The target is a bacterial serine hydrolase family protein, and the binder is an 87-residue minibinder. Every structure and outcome here is computed; the verdicts reflect how good an interface is predicted to look, and no experiment stands behind them.

Target sequence: MGKQVYIIHGYGASPSNHWFPWLKEKLIADNHQVSVLHMPNSSDPKKEEWLKKLANKIKNLDNNAYFVAHSLGSITLLNYLEQLDPLPGFGGFILVSGFAERLSSLPSLDPFTVEKVDYQKIISATNSRAVIAAKDDYIVPFQLSENLSKQLDTSFYPVEKGGHFLEDDGFITFPLAYDILSNMIKTV

Starting binder: SMTPREIQRMRDEAIVIFVRKLLYGLREGLAKYQRLLARLRQEARENGADARLRAQIEDTEEEIEDTKAEIVNSQAHLAKLLARLAQ

Predicted structure:
């Protein structure tokens, strides 16, 4: 049965960047519906505008909904899910280079991490949770993604070399992310 | 040593480069989506549109509007940066 997949990019990106188009094409070939969300003002992001975009685009949050979020998109997704009352059960998520703590290298993003996420609320809403992180990430220190994985009680997929998973880091395709997502969908 | 103002100026100069690269990608993406939309609409005229094709058309139309909005937003951001650097 086809699923609904949302892909959420990070700071300074758009839906046409990196591996997002490749992942969309792979999932469409598997007969899924895929939305790569175009986050507003991505070079000067505002937390409330990003949260509003998710609220407007995610129409039927249920057990058929899956998320793949990159970098800043990860904490945006978590903030969005936490604010729902009630939070319905949903299919699952993959957080790529995710963080929920302040990035000292990008202080303009501080507003996205000021509020503590209710991790248990999110854990209770889905059984399929994964974090992918690169040990050589030069934007989001690996430890922050590992901390997030522990707090969200996720499967954890560390890689030795991936940088920040940008096209300049060699990521026009992302088979690991596709394989993890496909396995989440199959196991349900 | 660099003053706080000199540090901010250097950051602004780096962001200008970053925003120009983003704008280039947005404009290239817009052209690609406009070509796709034209092909999908031609297919609908020639063969009729089932639910899959109608959804594809709507998705492509929405992406075009989002991309246009982000070009405008990025242009405004660039203008603010350049005005600040001109001071």
């Amino acid at each position: 049965m086809g699923k609904q997949v949302y892909i959420i990019h990070g700071y300074g990106a758009s839906p046409s960047n990196h591996w997002f188009p490749w992942l969309k094409e792979k999932l469409i070939a598997d007969n899924h519906q895929v939305s790569v969300l175009h986050m507003p003002n991505s070079s000067d992001p505002k937390k409330e505008e990003w949260l509003k975009k998710l609220a407007n685009k995610i129409k039927n949050l249920d057990n058929n909904a899956y998320f793949v979020a990159h970098s800043l998109g990860s904490i945006t997704l978590l903030n969005y899910l936490e604010q729902l009352d009630p939070l319905p059960g949903f299919g699952g998520f993959i957080l790529v280079s995710g963080f929920a703590e302040r990035l000292s290298s990008l202080p303009s993003l501080d507003p996205f991490t000021v509020e503590k996420v209710d991790y248990q609320k999110i854990i209770s809403a889905t059984n399929s949770r994964a974090v992918i992180a690169a040990k050589d990430d030069y934007i989001v220190p690996f430890q922050l993604s590992e901390n997030l994985s522990k707090q969200l009680d996720t499967s954890f997929y560390p890689v030795e070399k991936g940088g920040h998973f940008l096209e300049d880091d060699g990521f026009i395709t992302f088979p690991l992310a596709y394989d993890i997502l496909s396995n989440m969908i199959k196991t349900v | 040593s660099m003053t706080p103002r000199e540090i901010q100026r250097m950051r602004d100069e780096a962001i200008v480069i970053f925003v120009r690269k983003l704008l280039y990608g947005l404009r290239e993406g817009l052209a690609k989506y406009q070509r796709l939309l034209a092909r999908l609409r031609q297919e609908a005229r020639e063969n009729g549109a089932d639910a899959r094709l109608r959804a594809q058309i709507e998705d492509t139309e929405e992406e075009i509007e989002d991309t246009k909005a982000e070009i405008v937003n990025s242009q405004a951001h660039l203008a603010k940066l350049l005005a600040r650097l001109a001071q």

The site combines several surfaces of the target. One loop runs from Tyr11 to Asn17, and another from His38 to Asp44. Beside them lie a strand edge at Gln33 to Val36 and helices carrying Lys24, Lys53 and Lys57. It therefore offers small and greasy patches, polar loop groups and a cluster of positive charge.

The starting binder meets it with two helices. On helix 1, Phe18 packs against the target's Tyr11, Gly12 and Ser43. On helix 2, Glu62 and Asp66 pair with the target's Lys57 and Lys53, while Glu63, Glu70, Asn73 and His77 work along the His38 to Asp44 loop.

## Round 1: glutamate 70 to methionine

Binder Glu70, on helix 2, packs on the target's His38 and Pro40 and hydrogen-bonds to the backbone of Asn41. The replacement swaps its charged side chain for a greasy one of similar length.

The variant is far less likely to bind, by the model, so the starting design remains the running best. No dependable placement emerges for Met70, so there are no new contacts to read. A likely factor is that methionine's side chain cannot replace the carboxylate's hydrogen bond.

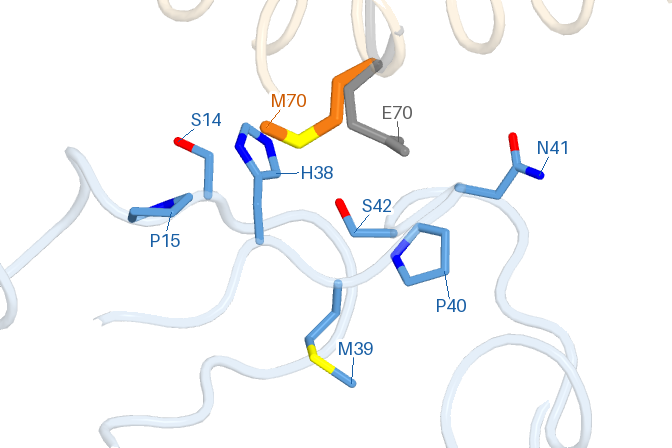
Glutamate 70 to methionine laid onto the earlier design's pose, with the old side chain gray, the new one orange and target residues including His38, Pro40 and Asn41 blue. Each close-up shows one of several predicted models, with close polar atoms joined by dashes; the discussion ignores those that don't recur across predictions.

## Round 2: leucine 22 to methionine, aspartate 66 to glutamine

Leu22, on helix 1, has only light contact with the target's Gly12, Ala13, Ser42 and Ser43. Asp66, on helix 2, packs on His38 and forms a salt bridge with Lys53.

Together the replacements are predicted to impair binding severely, and the starting design stays in place. Neither new side chain is placed reliably. Glutamine is neutral and cannot keep the salt bridge, which may matter, but the pair doesn't show which change does the harm.

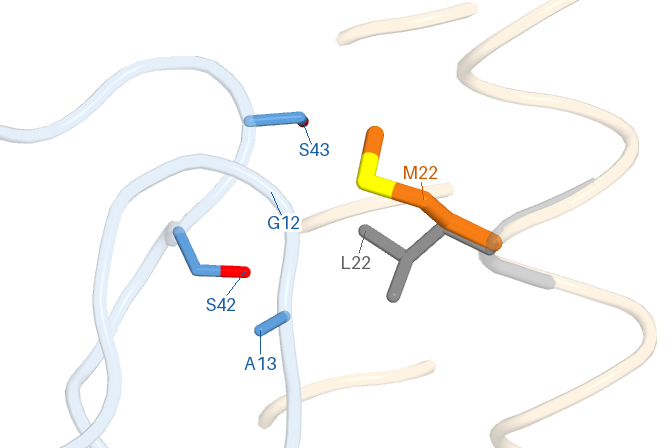
Leucine 22 to methionine laid onto the earlier design's pose, near the target's Gly12, Ala13, Ser42 and Ser43.

## Round 3: phenylalanine 18 to glutamate, glutamate 70 to lysine

Phe18 supplies the aromatic packing on the target's Tyr11, Gly12 and Ser43. Glu70 holds the His38 to Asn41 stretch. One replacement puts a charge where a ring was; the other reverses a charge.

The double variant badly underperforms in silico, leaving the running best unchanged. The model again gives no trustworthy position for either residue. Losing the greasy contact and the negative charge could both contribute, and their shares can't be separated.

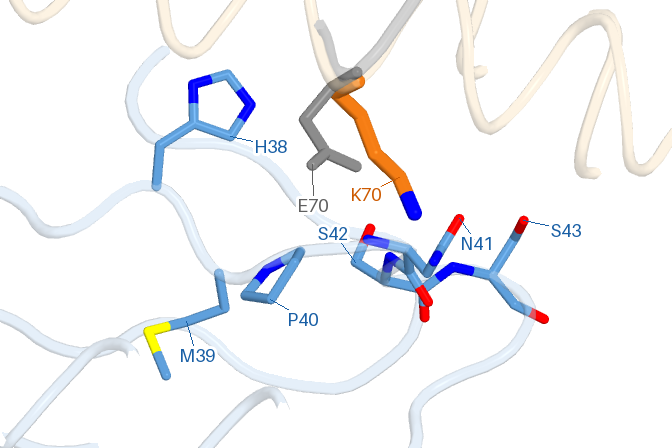
Glutamate 70 to lysine laid onto the earlier design's pose, near target residues His38 to Ser43.

## Round 4: glutamate 70 to tryptophan, histidine 77 to arginine

Glu70 has the same role as before. His77, further along helix 2, hydrogen-bonds to the target's Ser43 and packs on Ser43 and Asp44.

Predicted binding is much weaker with both replacements, and the starting design is kept once more. Neither residue settles into a pose worth interpreting. Tryptophan is bulky and lacks glutamate's charge, a plausible problem here, though the arginine may share the blame.

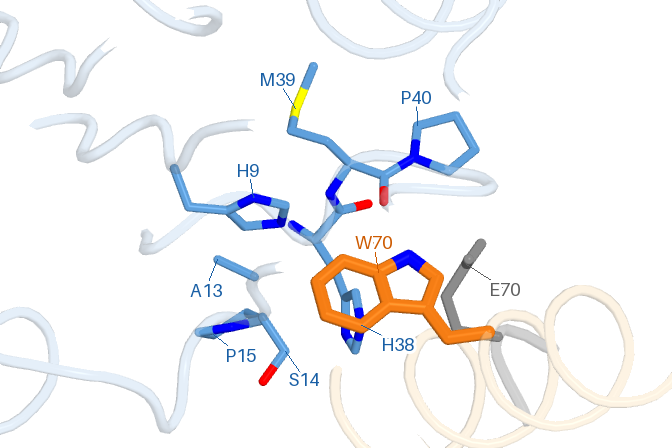
Glutamate 70 to tryptophan laid onto the earlier design's pose, near the target's His38, Met39 and Pro40.

## Round 5: glycine 25 to aspartate, glutamate 70 to aspartate

Gly25, on helix 1, just grazes the target's Ser16. At position 70, the replacement keeps the acid but shortens its side chain.

This pair outperforms the running best in silico and takes its place. Asp25 hydrogen-bonds to the target's Asn17. Asp70 retains the earlier contacts and adds a hydrogen bond to His38, which binder Glu63 now also packs against. Binder Lys21 loses its salt bridge with the target's Asp168. The added polar contacts probably outweigh that loss, but the gain belongs to the pair.

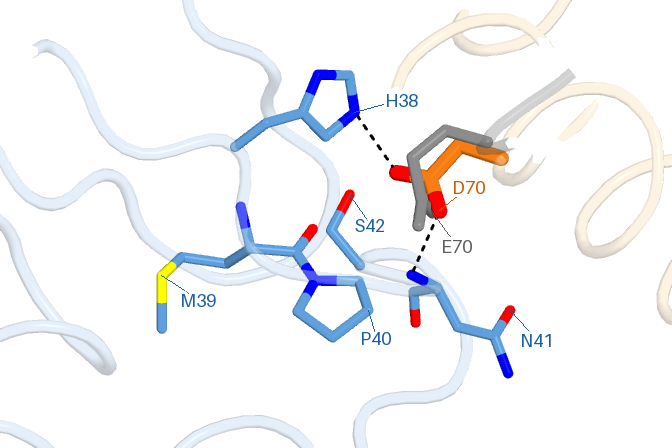
Glutamate 70 to aspartate, near the target's His38, Pro40, Asn41 and Ser42.

## Round 6: phenylalanine 18 to methionine

Phe18 still packs on the target's Tyr11, Gly12 and Ser43. Methionine is also greasy, but flexible and without a ring.

By the model, the variant is more likely to bind, and it becomes the running best. Met18 packs on the same three target residues, so the contacts alone don't explain the improvement. They do suggest that this patch accepts a greasy side chain without needing an aromatic one.

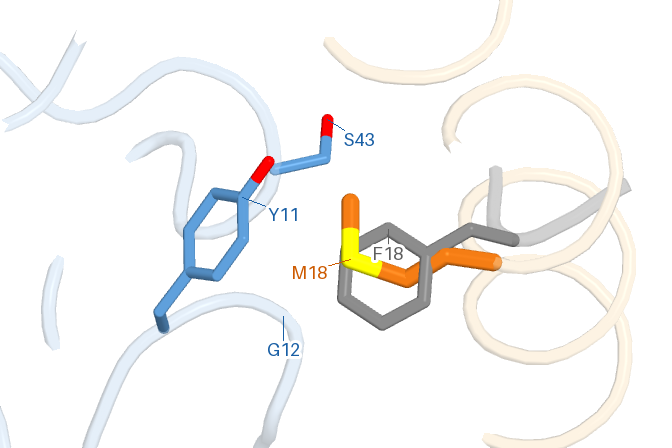
Phenylalanine 18 to methionine, against the target's Tyr11, Gly12 and Ser43.

## Round 7: glutamate 63 to histidine

Glu63, on helix 2, packs on the target's Pro15 and His38 and hydrogen-bonds to His38.

Predicted binding is essentially unchanged, so the design with Met18 carries on. His63 keeps the packing on Pro15 but loses both contacts with His38. Perhaps neighboring residues that still touch His38, such as binder Asp70, make that loss tolerable.

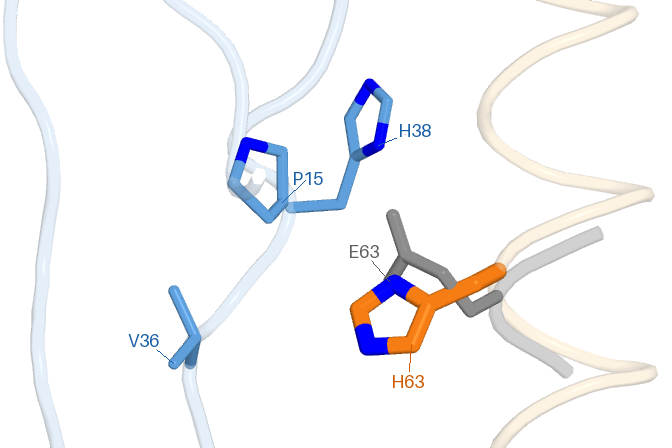
Glutamate 63 to histidine, near the target's Pro15, Val36 and His38.

## Round 8: isoleucine 15 to methionine, serine 74 to leucine

Ile15, on helix 1, lightly touches the target's Tyr11. Ser74, on helix 2, has a similarly slight contact with Ser43. Both replacements add bulk near that serine.

The model expects far weaker binding, and the running best stands. Met15 and Leu74 make only faint contacts, while binder Arg11, Leu22 and Asn73 lose their packing on Pro107, Ser43 and Asn41. The extra bulk may disturb the fit, though either change could be responsible.

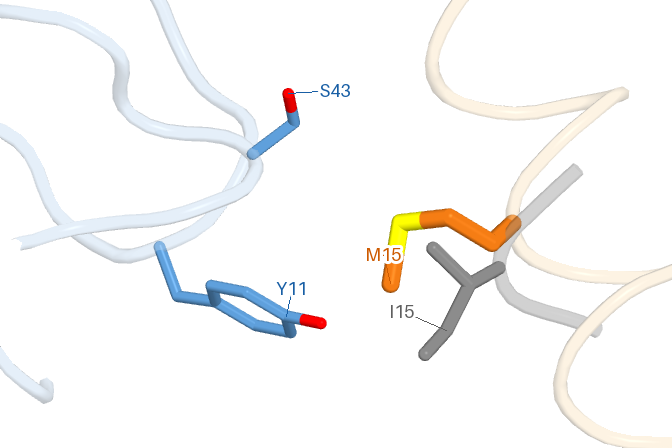
Isoleucine 15 to methionine, near the target's Tyr11 and Ser43.

## Round 9: arginine 11 to leucine

Arg11, on helix 1, packs on the target's Pro107 at the margin of the site.

The replacement makes no real difference to predicted binding, and the running best is retained. Leu11 leaves Pro107 and only brushes Ser105. The arginine's packing seems to be dispensable.

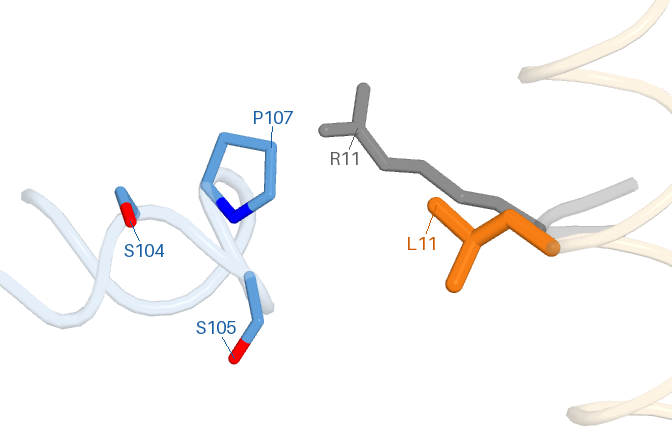
Arginine 11 to leucine, near the target's Ser104, Ser105 and Pro107.

## Round 10: leucine 22 to serine, threonine 67 to glutamate

Leu22 now packs on the target's Gly12, Ala13 and Ser43. Thr67, on helix 2, scarcely meets His38.

The two replacements together are predicted to weaken binding, so neither is carried forward. Glu67 does pack on His38, and binder Ser74 gains a hydrogen bond to Ser43. But Ser22 has only slight contact with Gly12 and Ser43, Met18 loses its packing on Gly12, and His77 loses its contacts with Ser43. Serine's small, polar side chain probably fills the greasy spot poorly.

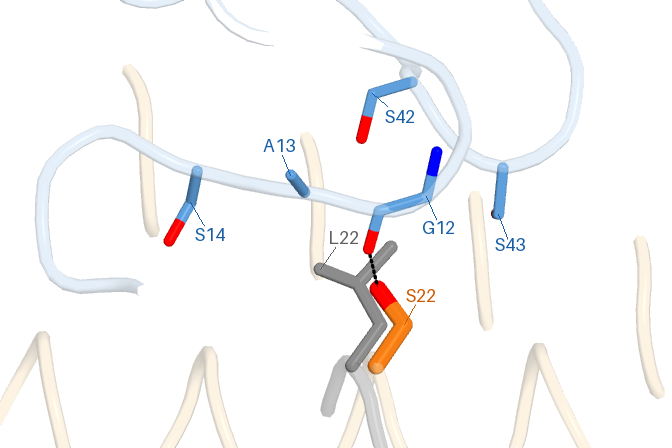
Leucine 22 to serine, near the target's Gly12, Ala13 and Ser43.

## Round 11: glutamate 62 to tyrosine

Glu62, on helix 2, forms a salt bridge with the target's Lys57.

This variant underperforms the running best in silico and is set aside. Tyr62 has just a glancing contact with Lys57. The likely reason is charge: a neutral tyrosine cannot pair with the lysine as glutamate does.

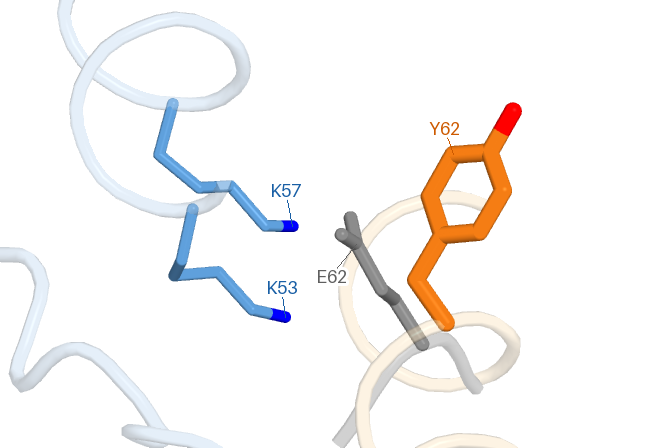
Glutamate 62 to tyrosine, near the target's Lys53 and Lys57.

## Round 12: isoleucine 15 to alanine, asparagine 73 to aspartate

Ile15 makes its faint contact with the target's Tyr11, and Asn73, on helix 2, packs on Asn41.

Predicted binding holds level, and the running best remains as it was. Ala15 has no lasting contact with the target, Asp73 still packs on Asn41, and binder Asp70 no longer packs on Pro40. The near-tie suggests that these small shifts matter little, or offset one another.

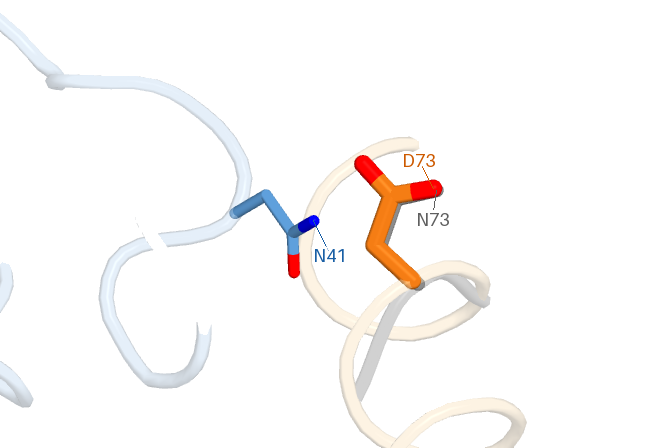
Asparagine 73 to aspartate, beside the target's Asn41.

## Round 13: glutamate 63 to tyrosine, asparagine 73 to tyrosine

Glu63 contacts the target's Pro15 and His38; Asn73 packs on Asn41. Both replacements bring in a large aromatic ring.

The pair is less likely to bind, by the model, and the running best holds. Tyr63 keeps Pro15 and hydrogen-bonds to the backbone of Val36 but gives up His38, while Tyr73 still packs on Asn41. The lost His38 contacts may count, though the two changes can't be judged separately.

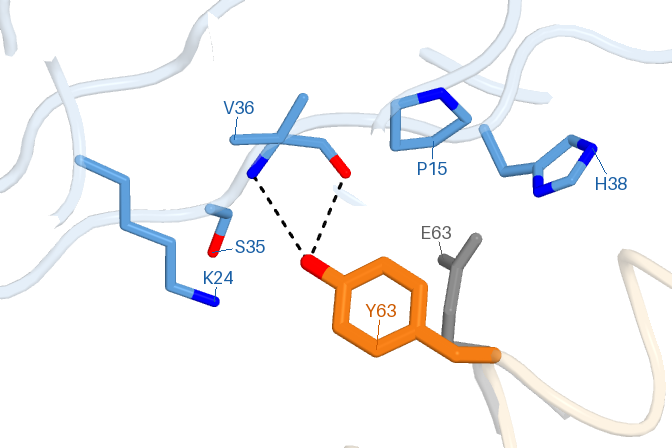
Glutamate 63 to tyrosine, near the target's Pro15, Val36 and His38.

## Round 14: alanine 55 to phenylalanine, asparagine 73 to aspartate

Ala55, on helix 2, has no steady contact with the target. Asn73 packs on Asn41, and its replacement is one already seen beside alanine 15.

The combination is predicted to improve binding and becomes the running best. Phe55 packs on the target's Gln4, Gln33 and Val34. Binder Asp59 gains a salt bridge with Lys24 and a hydrogen bond to Ser35, and Tyr33 hydrogen-bonds to the backbone of Ser16. Asp73 keeps its packing, while Asp70 again loses Pro40. The new aromatic surface is a plausible source of the gain, but Phe55 was not tested alone.

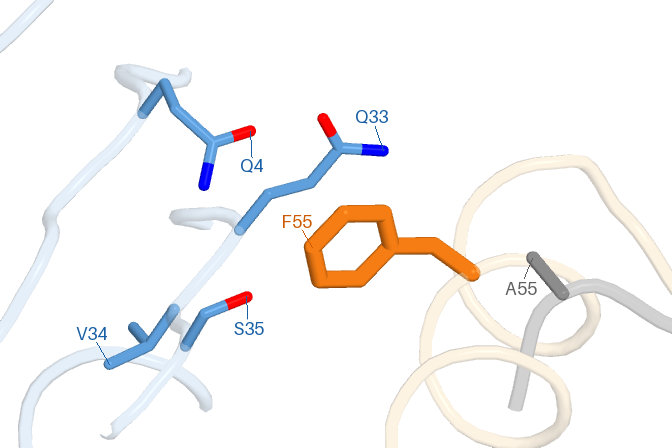
Alanine 55 to phenylalanine, against the target's Gln4, Gln33 and Val34.

## Round 15: isoleucine 15 to leucine, glutamate 63 to tryptophan

Ile15 lightly touches the target's Tyr11, and Glu63 packs on Pro15 and His38 while hydrogen-bonding to His38.

Predicted binding is weaker, so the running best is unchanged. Trp63 packs on Pro15, Lys24 and Val36 and hydrogen-bonds to the backbone of Val36, but it abandons His38. Leu15 makes only slight contacts. Elsewhere, binder Leu22 loses its packing on Gly12, and Asp70 loses its hydrogen bonds to Ser42. More contact at position 63 evidently doesn't make up for these losses in the model, though the cause remains shared.

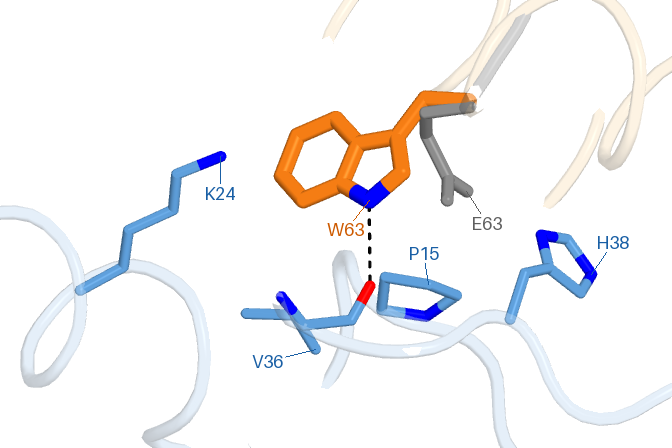
Glutamate 63 to tryptophan, near the target's Pro15, Lys24, Val36 and His38.

## The overall best

The design from Round 14 finishes on top, predicted to bind far better than the start. It carries Met18, Asp25, Phe55, Asp70 and Asp73.

Final binder: SMTPREIQRMRDEAIVIMVRKLLYDLREGLAKYQRLLARLRQEARENGADARLRFQIEDTEEEIEDTKADIVDSQAHLAKLLARLAQ

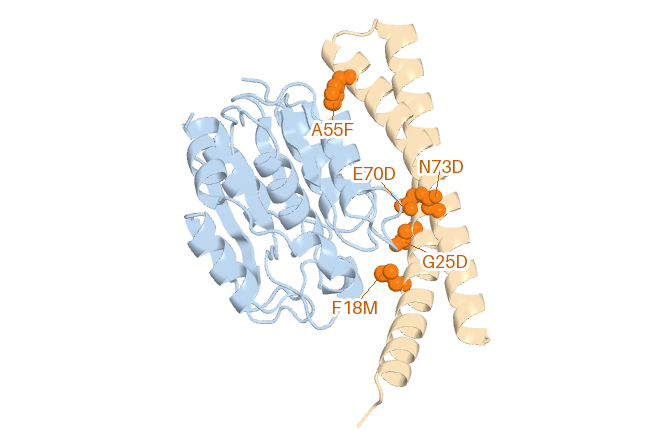
The whole final complex, with the target pale blue, the binder pale orange and the side chains that differ from the start shown as orange spheres.

## What this target wants from a binder

The predictions favor acids on helix 2 facing the target's lysines. Glu62 is the clearest case, since tyrosine alone in its place weakens predicted binding; Asp66 and Asp59 make similar pairings. Position 70 also favors an acid near His38 and Asn41: methionine alone fares far worse, lysine and tryptophan fail in pairs, and aspartate appears in a pair that gains.

On helix 1, positions 18 and 22 favor greasy side chains against Tyr11, Gly12, Ala13 and Ser43. Methionine at 18 is the only one of these changes tested alone. At position 55, an aromatic ring looks promising against Gln33 and Val34, and Asp25 may help through Asn17, but both arrived with partners.

Positions 11 and 63 are more forgiving: leucine at 11 and histidine at 63 change little. The larger aromatics at 63 came only in pairs that did worse. What the predictions advise against is removing the acids at 62 and 70, and, less certainly, putting polar groups at 18 or 22 or extra bulk at 15 and 74.